The starting design is a nanobody that lies against a largely helical face of its target, an anti-sigma factor antagonist from Streptomyces.

Starting nanobody: EVQLVESGGGLVQPGGSLRLSCAASGFTLSDSTMSWVRQAPGKGLEWIGRIFPDGTTDYNPSLKSLVTISRDNSKNTLYLQMNSLRAEDTATYYCARAPDISSLDLDDGEDLRLYWGQGTTVTVSS

Target: MHPEFHIRHHDERDWTVIEIRGEVDVHTVPRIREDLGKKIQAGRHRLIVDLTDTTFMDSTGLGLLVSVHKRIRARAGALRLVIVNPDIRQIFTITSLDQIFPIYGSTQAALA

This is the structural model for those sequences.
Amino acid sequence: MHPEFHIRHHDERDWTVIEIRGEVDVHTVPRIREDLGKKIQAGRHRLIVDLTDTTFMDSTGLGLLVSVHKRIRARAGALRLVIVNPDIRQIFTITSLDQIFPIYGSTQAALA
Amino acid sequence: EVQLVESGGGLVQPGGSLRLSCAASGFTLSDSTMSWVRQAPGKGLEWIGRIFPDGTTDYNPSLKSLVTISRDNSKNTLYLQMNSLRAEDTATYYCARAPDISSLDLDDGEDLRLYWGQGTTVTVSS
């Protein structure tokens, strides 16, 4: 059991904010995929994935975000990321995924 | 086969300068976004900077006064010029080829390959 891994959701304006705490990897991605998939199927196509409390991300996590991006674009939606941890942020820079995902320093900035 | 081979590392004194090379084969260097990354002993990865296909560059703000990324397309080679070296610049330096993000219509995760070289070690010591 990973008591530190946690997903929270809330709506702000026309955005659904998904806060992910802990590690995003092969062990946790299935739960994240299920939660995001339910939101997309319920018609929530404007998502903010808040990684402020995310401590680790690997290629499984990046693949999940690319998959969600494709699903949301197919529905004319938008996907935004909140990343504060520079170790997590640079993963996106090295892979050039920062050219695809709008990345913000806070949820307030991502809502604007 | 995509290959990246870094070279030019070695022992250098504080205040010195060094130019690292990254020879690329199996692809045209100027068609890809290329990065330099380093890892100091016992530390995580630190992104140094990148050069885009159009030749523009983007640098880690903490390093941008000390480094310059360039390339020679006729030699299919990427360069990292480092100046005013300090002990904290001791690290293994890698070049990396970013995945092709323009083809996002491909299957999930399978085209997110990041190609790395073997690295070249720079030691800054008196």

All structures and binding outcomes here come from computation rather than measurement. Numbering runs sequentially along each chain, not by an antibody scheme, and residues belong to the nanobody unless marked as the target's.

Framework residues V37 and W47 rest on target I94, while L45 and W47 make backbone hydrogen bonds with target Q90. In CDR2, R50 reaches target T93 and D98, and F52 lies against target Q99. CDR3 adds contacts through P99, I101, L106, L112 and L114. Each variant is built on the working design, the best so far, and compared with it.

What happens when D105Q and L114M are made together in CDR3?

Result: Predicted binding is about the same, so neither mutation is kept. Glutamine 105 grazes target K70 as aspartate does. Methionine 114 preserves leucine's packing against target I94 and also reaches target T95, suggesting that a flexible hydrophobic chain fits here.

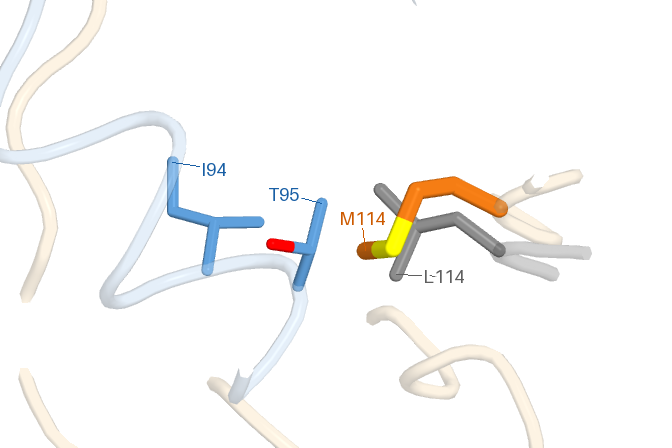
L114M beside target I94 and T95, with the old side chain gray, the new one orange and target residues blue. In every panel, a dashed line is a polar contact in that particular model; only those that persist from model to model count as bonds in the text.

How does R50K in CDR2 fare alongside D108W in CDR3?

Result: The modelled interface deteriorates sharply, and the variant is dropped. R50 hydrogen-bonds to the backbone of target T93 and forms a salt bridge with target D98, whereas D108 only skims target G63 and S67. The variant cannot be placed reliably. Lysine keeps the charge but may lack arginine's ability to bridge both partners, although the bulky tryptophan could also be responsible.

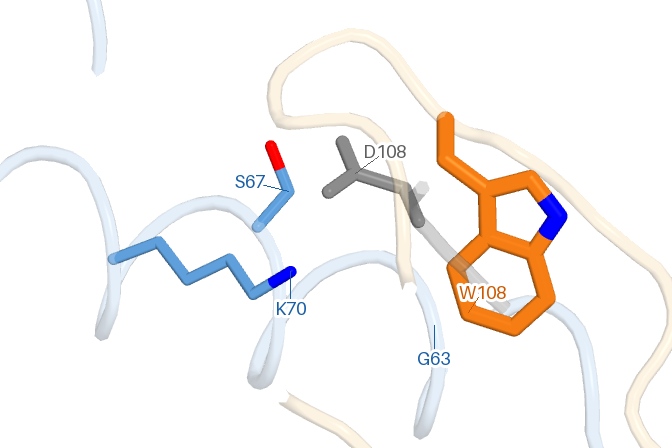
D108W with target G63, S67 and K70.

What follows from F52L in CDR2 with A98L and I101L in CDR3?

Result: This variant is predicted to bind far worse and is discarded. Originally F52 meets target Q99, I101 rests on target S96 and I100, and A98 lightly touches target I94, T95 and S96. No dependable arrangement emerges for the leucines, so lost aromatic packing and crowding at 98 remain only possibilities.

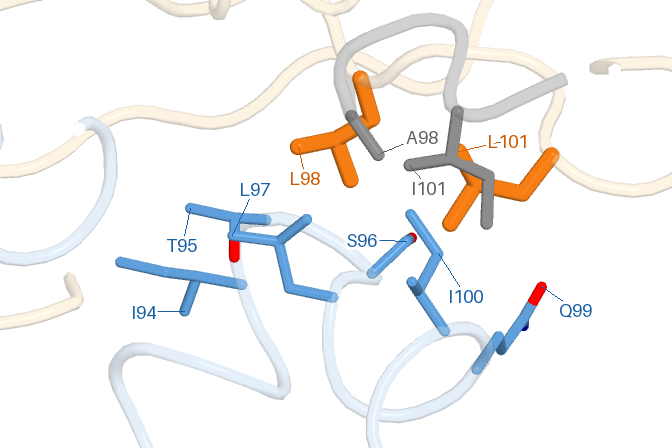
I101L and A98L near target I94, T95, S96, L97, Q99 and I100.

What do the CDR3 mutations I101V and L104I do?

Result: The modelled interaction holds roughly steady, and the working design stands. The shorter valine retains target I100 but loses target S96, while position 104 still brushes target K70. Elsewhere, W47 gains packing on target Q90 and L114 loses it on target I94, perhaps balancing out.

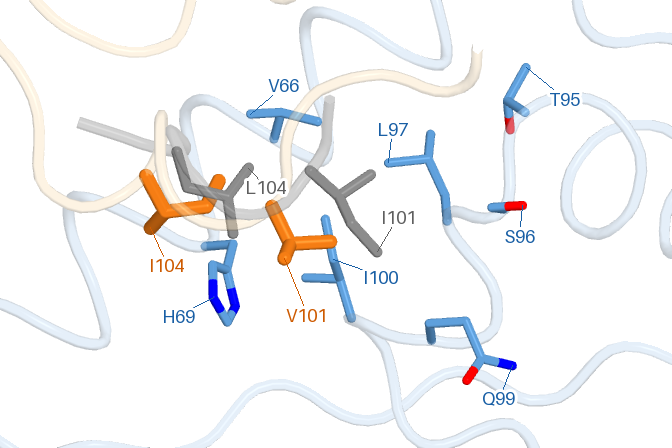
I101V and L104I with target residues including V66, S96 and I100.

How does the design respond to S35Y in CDR1 and P99L in CDR3?

Result: The pair is predicted to weaken binding greatly and is rejected. S35 just reaches target I94 and P99 sits against target T95, but their replacements have no trustworthy placement. Tyrosine may be too large, or the loop may need proline's rigidity.

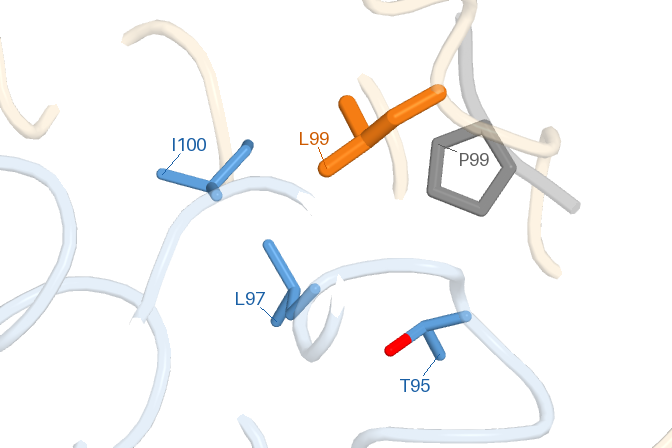
P99L beside target T95, L97 and I100.

What if I101V is paired with G109F, also in CDR3?

Result: Predicted binding hardly changes, and neither is adopted. Valine keeps isoleucine's contacts with target S96 and I100 and adds target L97, which L112 now meets too. Phenylalanine reaches target G63, where glycine has no stable contact. Extra contacts alone evidently need not improve the prediction.

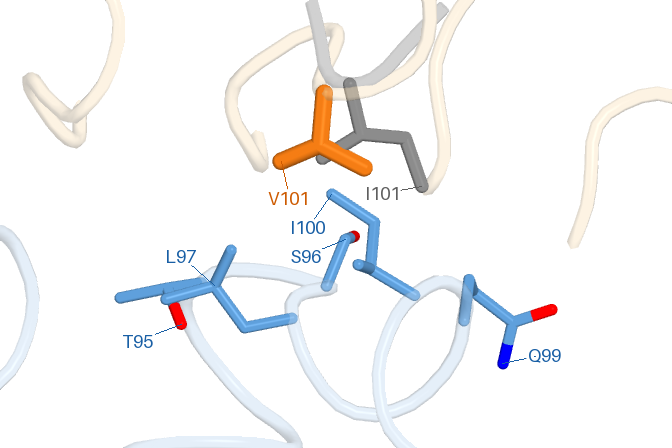
I101V among target T95, S96, L97, Q99 and I100.

What is the effect of R50V in CDR2 with D107R in CDR3?

Result: The modelled interaction gets much weaker, so both are left behind. The variant's position is uncertain, but valine cannot reproduce arginine's bonds to target T93 and D98. D107 lies at the edge of target K70, so reversing its charge might add repulsion.

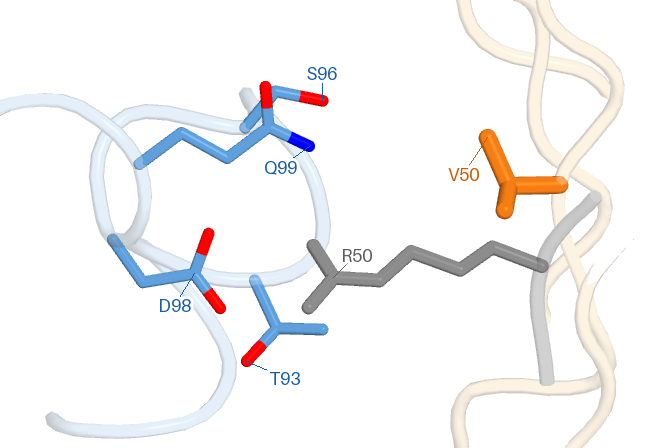
R50V with target T93, S96, D98 and Q99.

What does R50I do alone?

Result: It is predicted to bind far worse, and arginine stays. Isoleucine offers neither the hydrogen bond to target T93 nor the salt bridge to target D98, and no reliable complex emerges. This single mutation isolates R50's importance, probably as a link between those two partners.

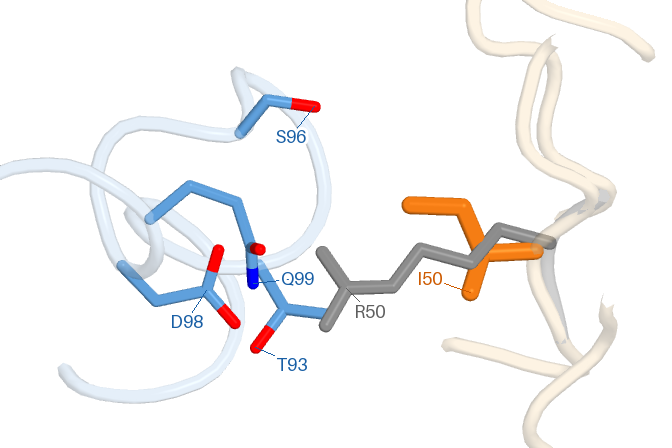
R50I in a superimposed view with target T93, S96, D98 and Q99.

How do F52L in CDR2 and I101M in CDR3 perform together?

Result: The modelled interface deteriorates severely, and the pair is set aside. Packing against target Q99, S96 and I100 gives way to an uncertain arrangement. Both variants containing F52L fare badly, casting suspicion on the lost ring, but both also alter I101.

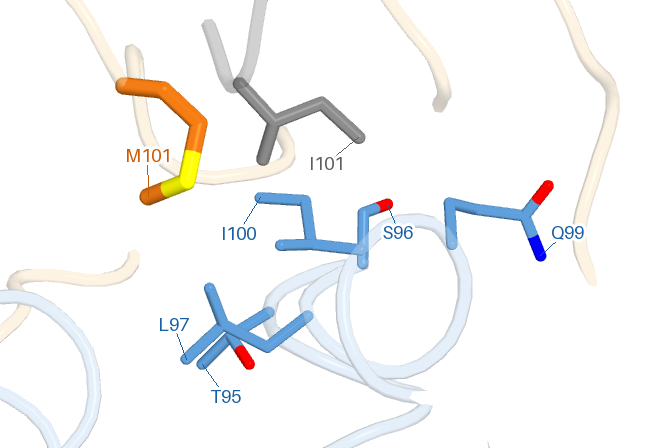
I101M in a superimposed view with target T95, S96, L97, Q99 and I100.

What comes of T33V in CDR1?

Result: The modelled interface improves, and this variant becomes the working design. Threonine and valine both merely graze target S96, so the contacts do not explain the gain. Replacing a hydroxyl with a methyl may suit a partly buried position.

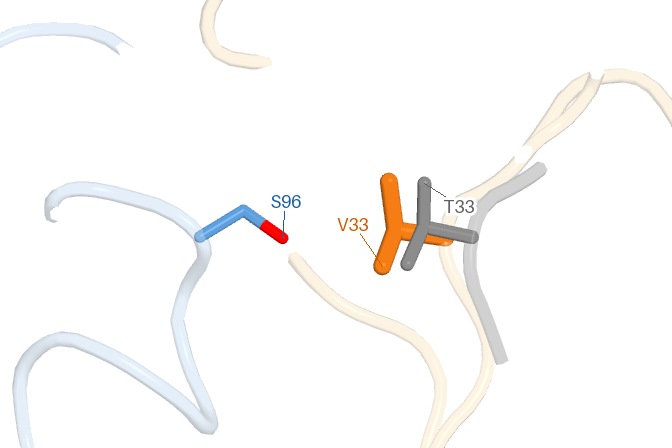
T33V beside target S96.

How does L114Y in CDR3 affect the design?

Result: It is predicted to weaken binding substantially, so leucine remains. In the working design, L114 nestles against target I94 and T95; with tyrosine, the nanobody has no convincing placement. The rigid ring may fit less easily than leucine or methionine.

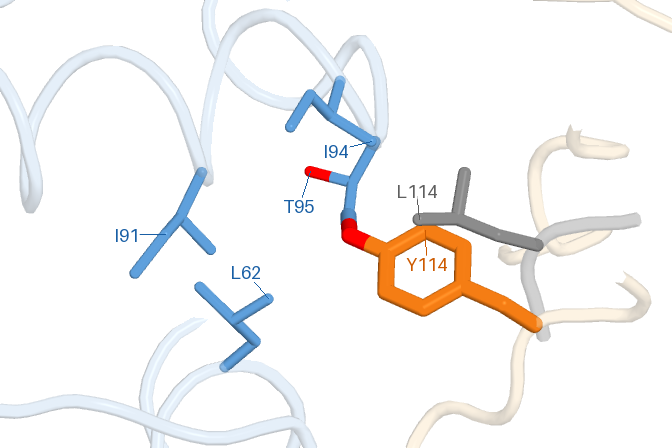
L114Y with target L62, I91, I94 and T95.

What happens with P99E, L106F and G109L, all in CDR3?

Result: The modelled interaction becomes far weaker, and none is retained. Beforehand, P99 rests on target T95, L106 skims target V66, and G109 skims target S59 and G63. The new contacts cannot be trusted. Both variants replacing P99 suffer, suggesting that proline shapes the loop, though neither isolates it.

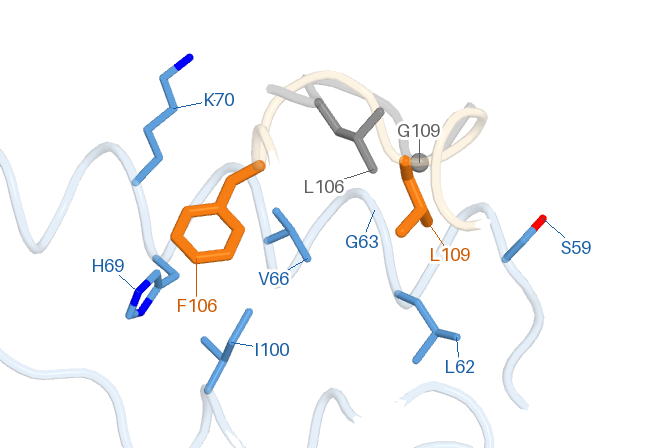
L106F and G109L in a superimposed view with target residues including S59, G63 and V66.

What do L29I in CDR1 and L104Y and D111G in CDR3 do together?

Result: The variant is predicted to bind better, and all three enter the working design. None of the old residues has a stable target contact, nor does I29. Y104, however, lies against target G63 and V66 and makes a backbone hydrogen bond with target K70, while G111 brushes target S59 and T60. Target G63, lacking a side chain, plausibly leaves room for a ring, although no mutation can take sole credit.

The surroundings shift too. I101 gains packing on target V66 and a backbone hydrogen bond with target K70, and W47 settles against target Q90. A98, I101 and L114 lose their packing on target T95, S96 and I94, respectively.

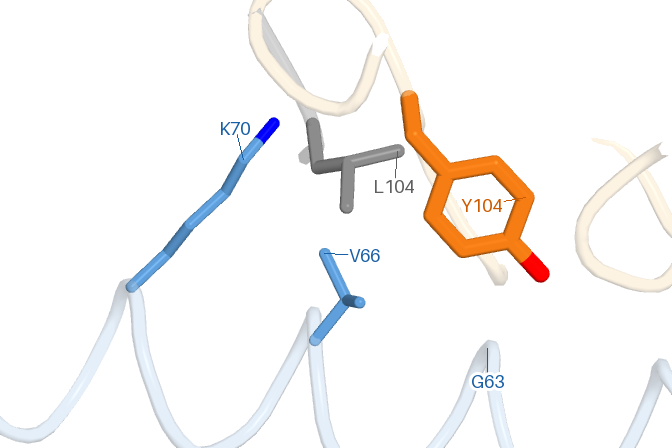
L104Y in a superimposed view with target G63, V66 and K70.

Does L106N in CDR3 change the prediction?

Result: Expected binding stays about level, and leucine is retained. L106 now lies against target R33, G63, L64 and S67, whereas the polar asparagine only grazes target R33 and S67. The contacts do not explain why this loss costs so little.

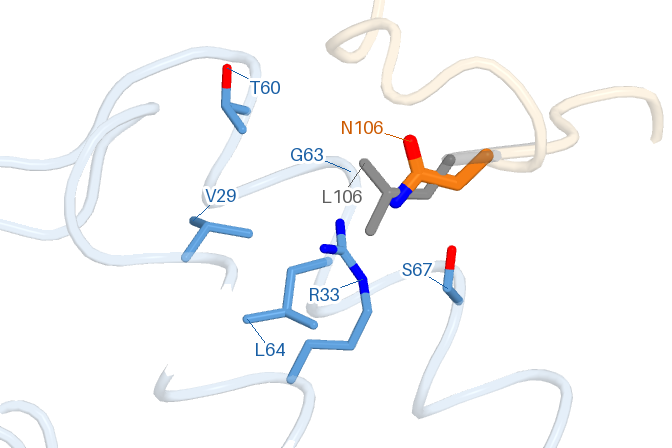
L106N with target V29, R33, T60, G63, L64 and S67.

How does the CDR3 pair S102D and L106Y fare?

Result: The modelled interaction gets stronger, and both are carried forward. Aspartate keeps serine's backbone hydrogen bond with target K70. Tyrosine preserves leucine's packing on target R33, G63, L64 and S67 and extends to target V29. The broader ring may help, as may a negative charge near the target's lysine, but their effects are not separated.

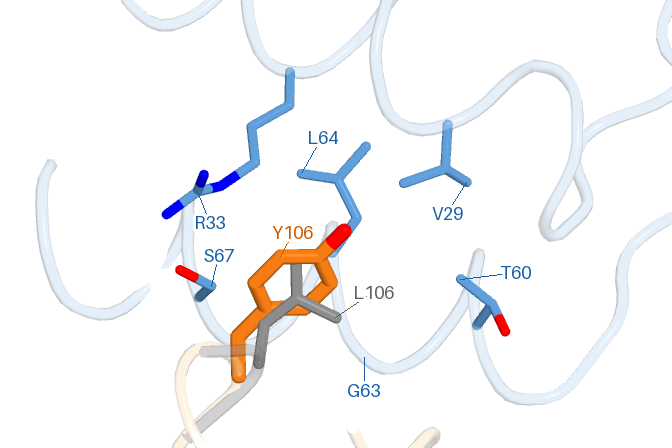
L106Y with target V29, R33, T60, G63, L64 and S67.

What follows from S103E, Y104W and L114Y in CDR3?

Result: The modelled interface deteriorates, so the working design is unchanged. E103 loses serine's light touch on target K70, W104 keeps tyrosine's contacts, and Y114 presses on target T95 where leucine only skims target I94 and T95. Elsewhere, D102 trades its bond with target K70 for a salt bridge with target R73, Y106 loses target V29, and D107 loses its salt bridge with target R33. L114Y is a suspect given its earlier showing alone, but the others may also disturb the loop.

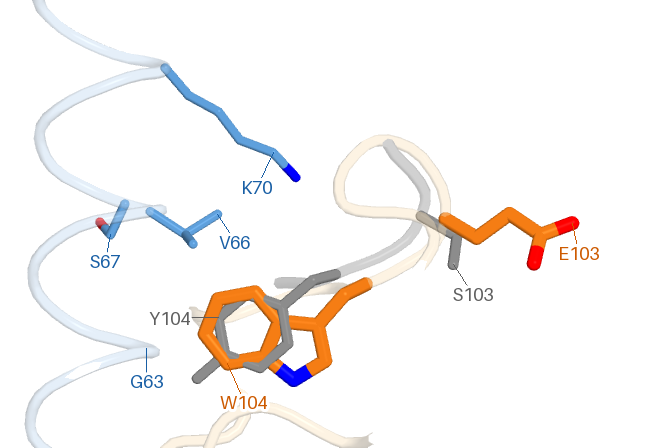
Y104W and S103E near target G63, V66, S67 and K70.

The best design overall carries L29I, T33V, S102D, L104Y, L106Y and D111G. It is predicted to bind far better than the start, with a confidently modelled interface.

Final nanobody: EVQLVESGGGLVQPGGSLRLSCAASGFTISDSVMSWVRQAPGKGLEWIGRIFPDGTTDYNPSLKSLVTISRDNSKNTLYLQMNSLRAEDTATYYCARAPDIDSYDYDDGEGLRLYWGQGTTVTVSS

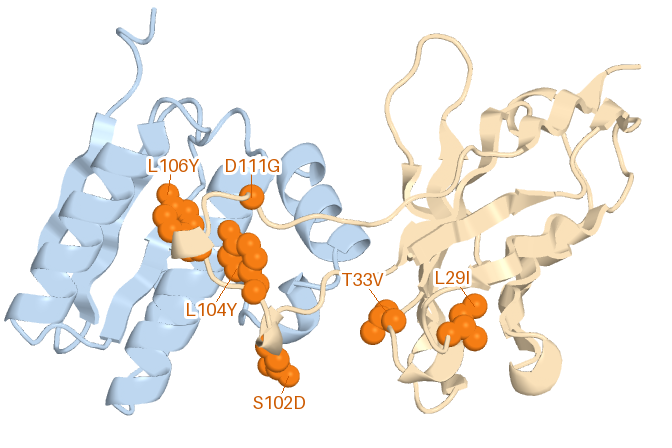
The whole final complex, with the target pale blue, the nanobody pale orange and side chains that differ from the start as orange spheres.

The predictions favor a binder that covers two neighboring patches. Along target Q90 to I100, they favor arginine at 50, bonding with target T93, S96 and D98, and valine at 33, which finally rests on target S96. V37, L45 and W47 supply framework contacts, though no variant tests them. F52 and P99 seem worth preserving, with isoleucine or valine at 101 and leucine or methionine at 114.

Along the target helix from S59 to K70, the favored design lays tyrosines 104 and 106 around target G63. Positions 101, 102 and 104 make backbone hydrogen bonds with target K70, acidic D107 pairs with target R33, and hydrophobic L112 covers target L62, V66 and L97. The predictions argue against replacing R50 or putting tyrosine at 114 and, less certainly, against losing F52 or P99 or adding bulk at 35 and 98.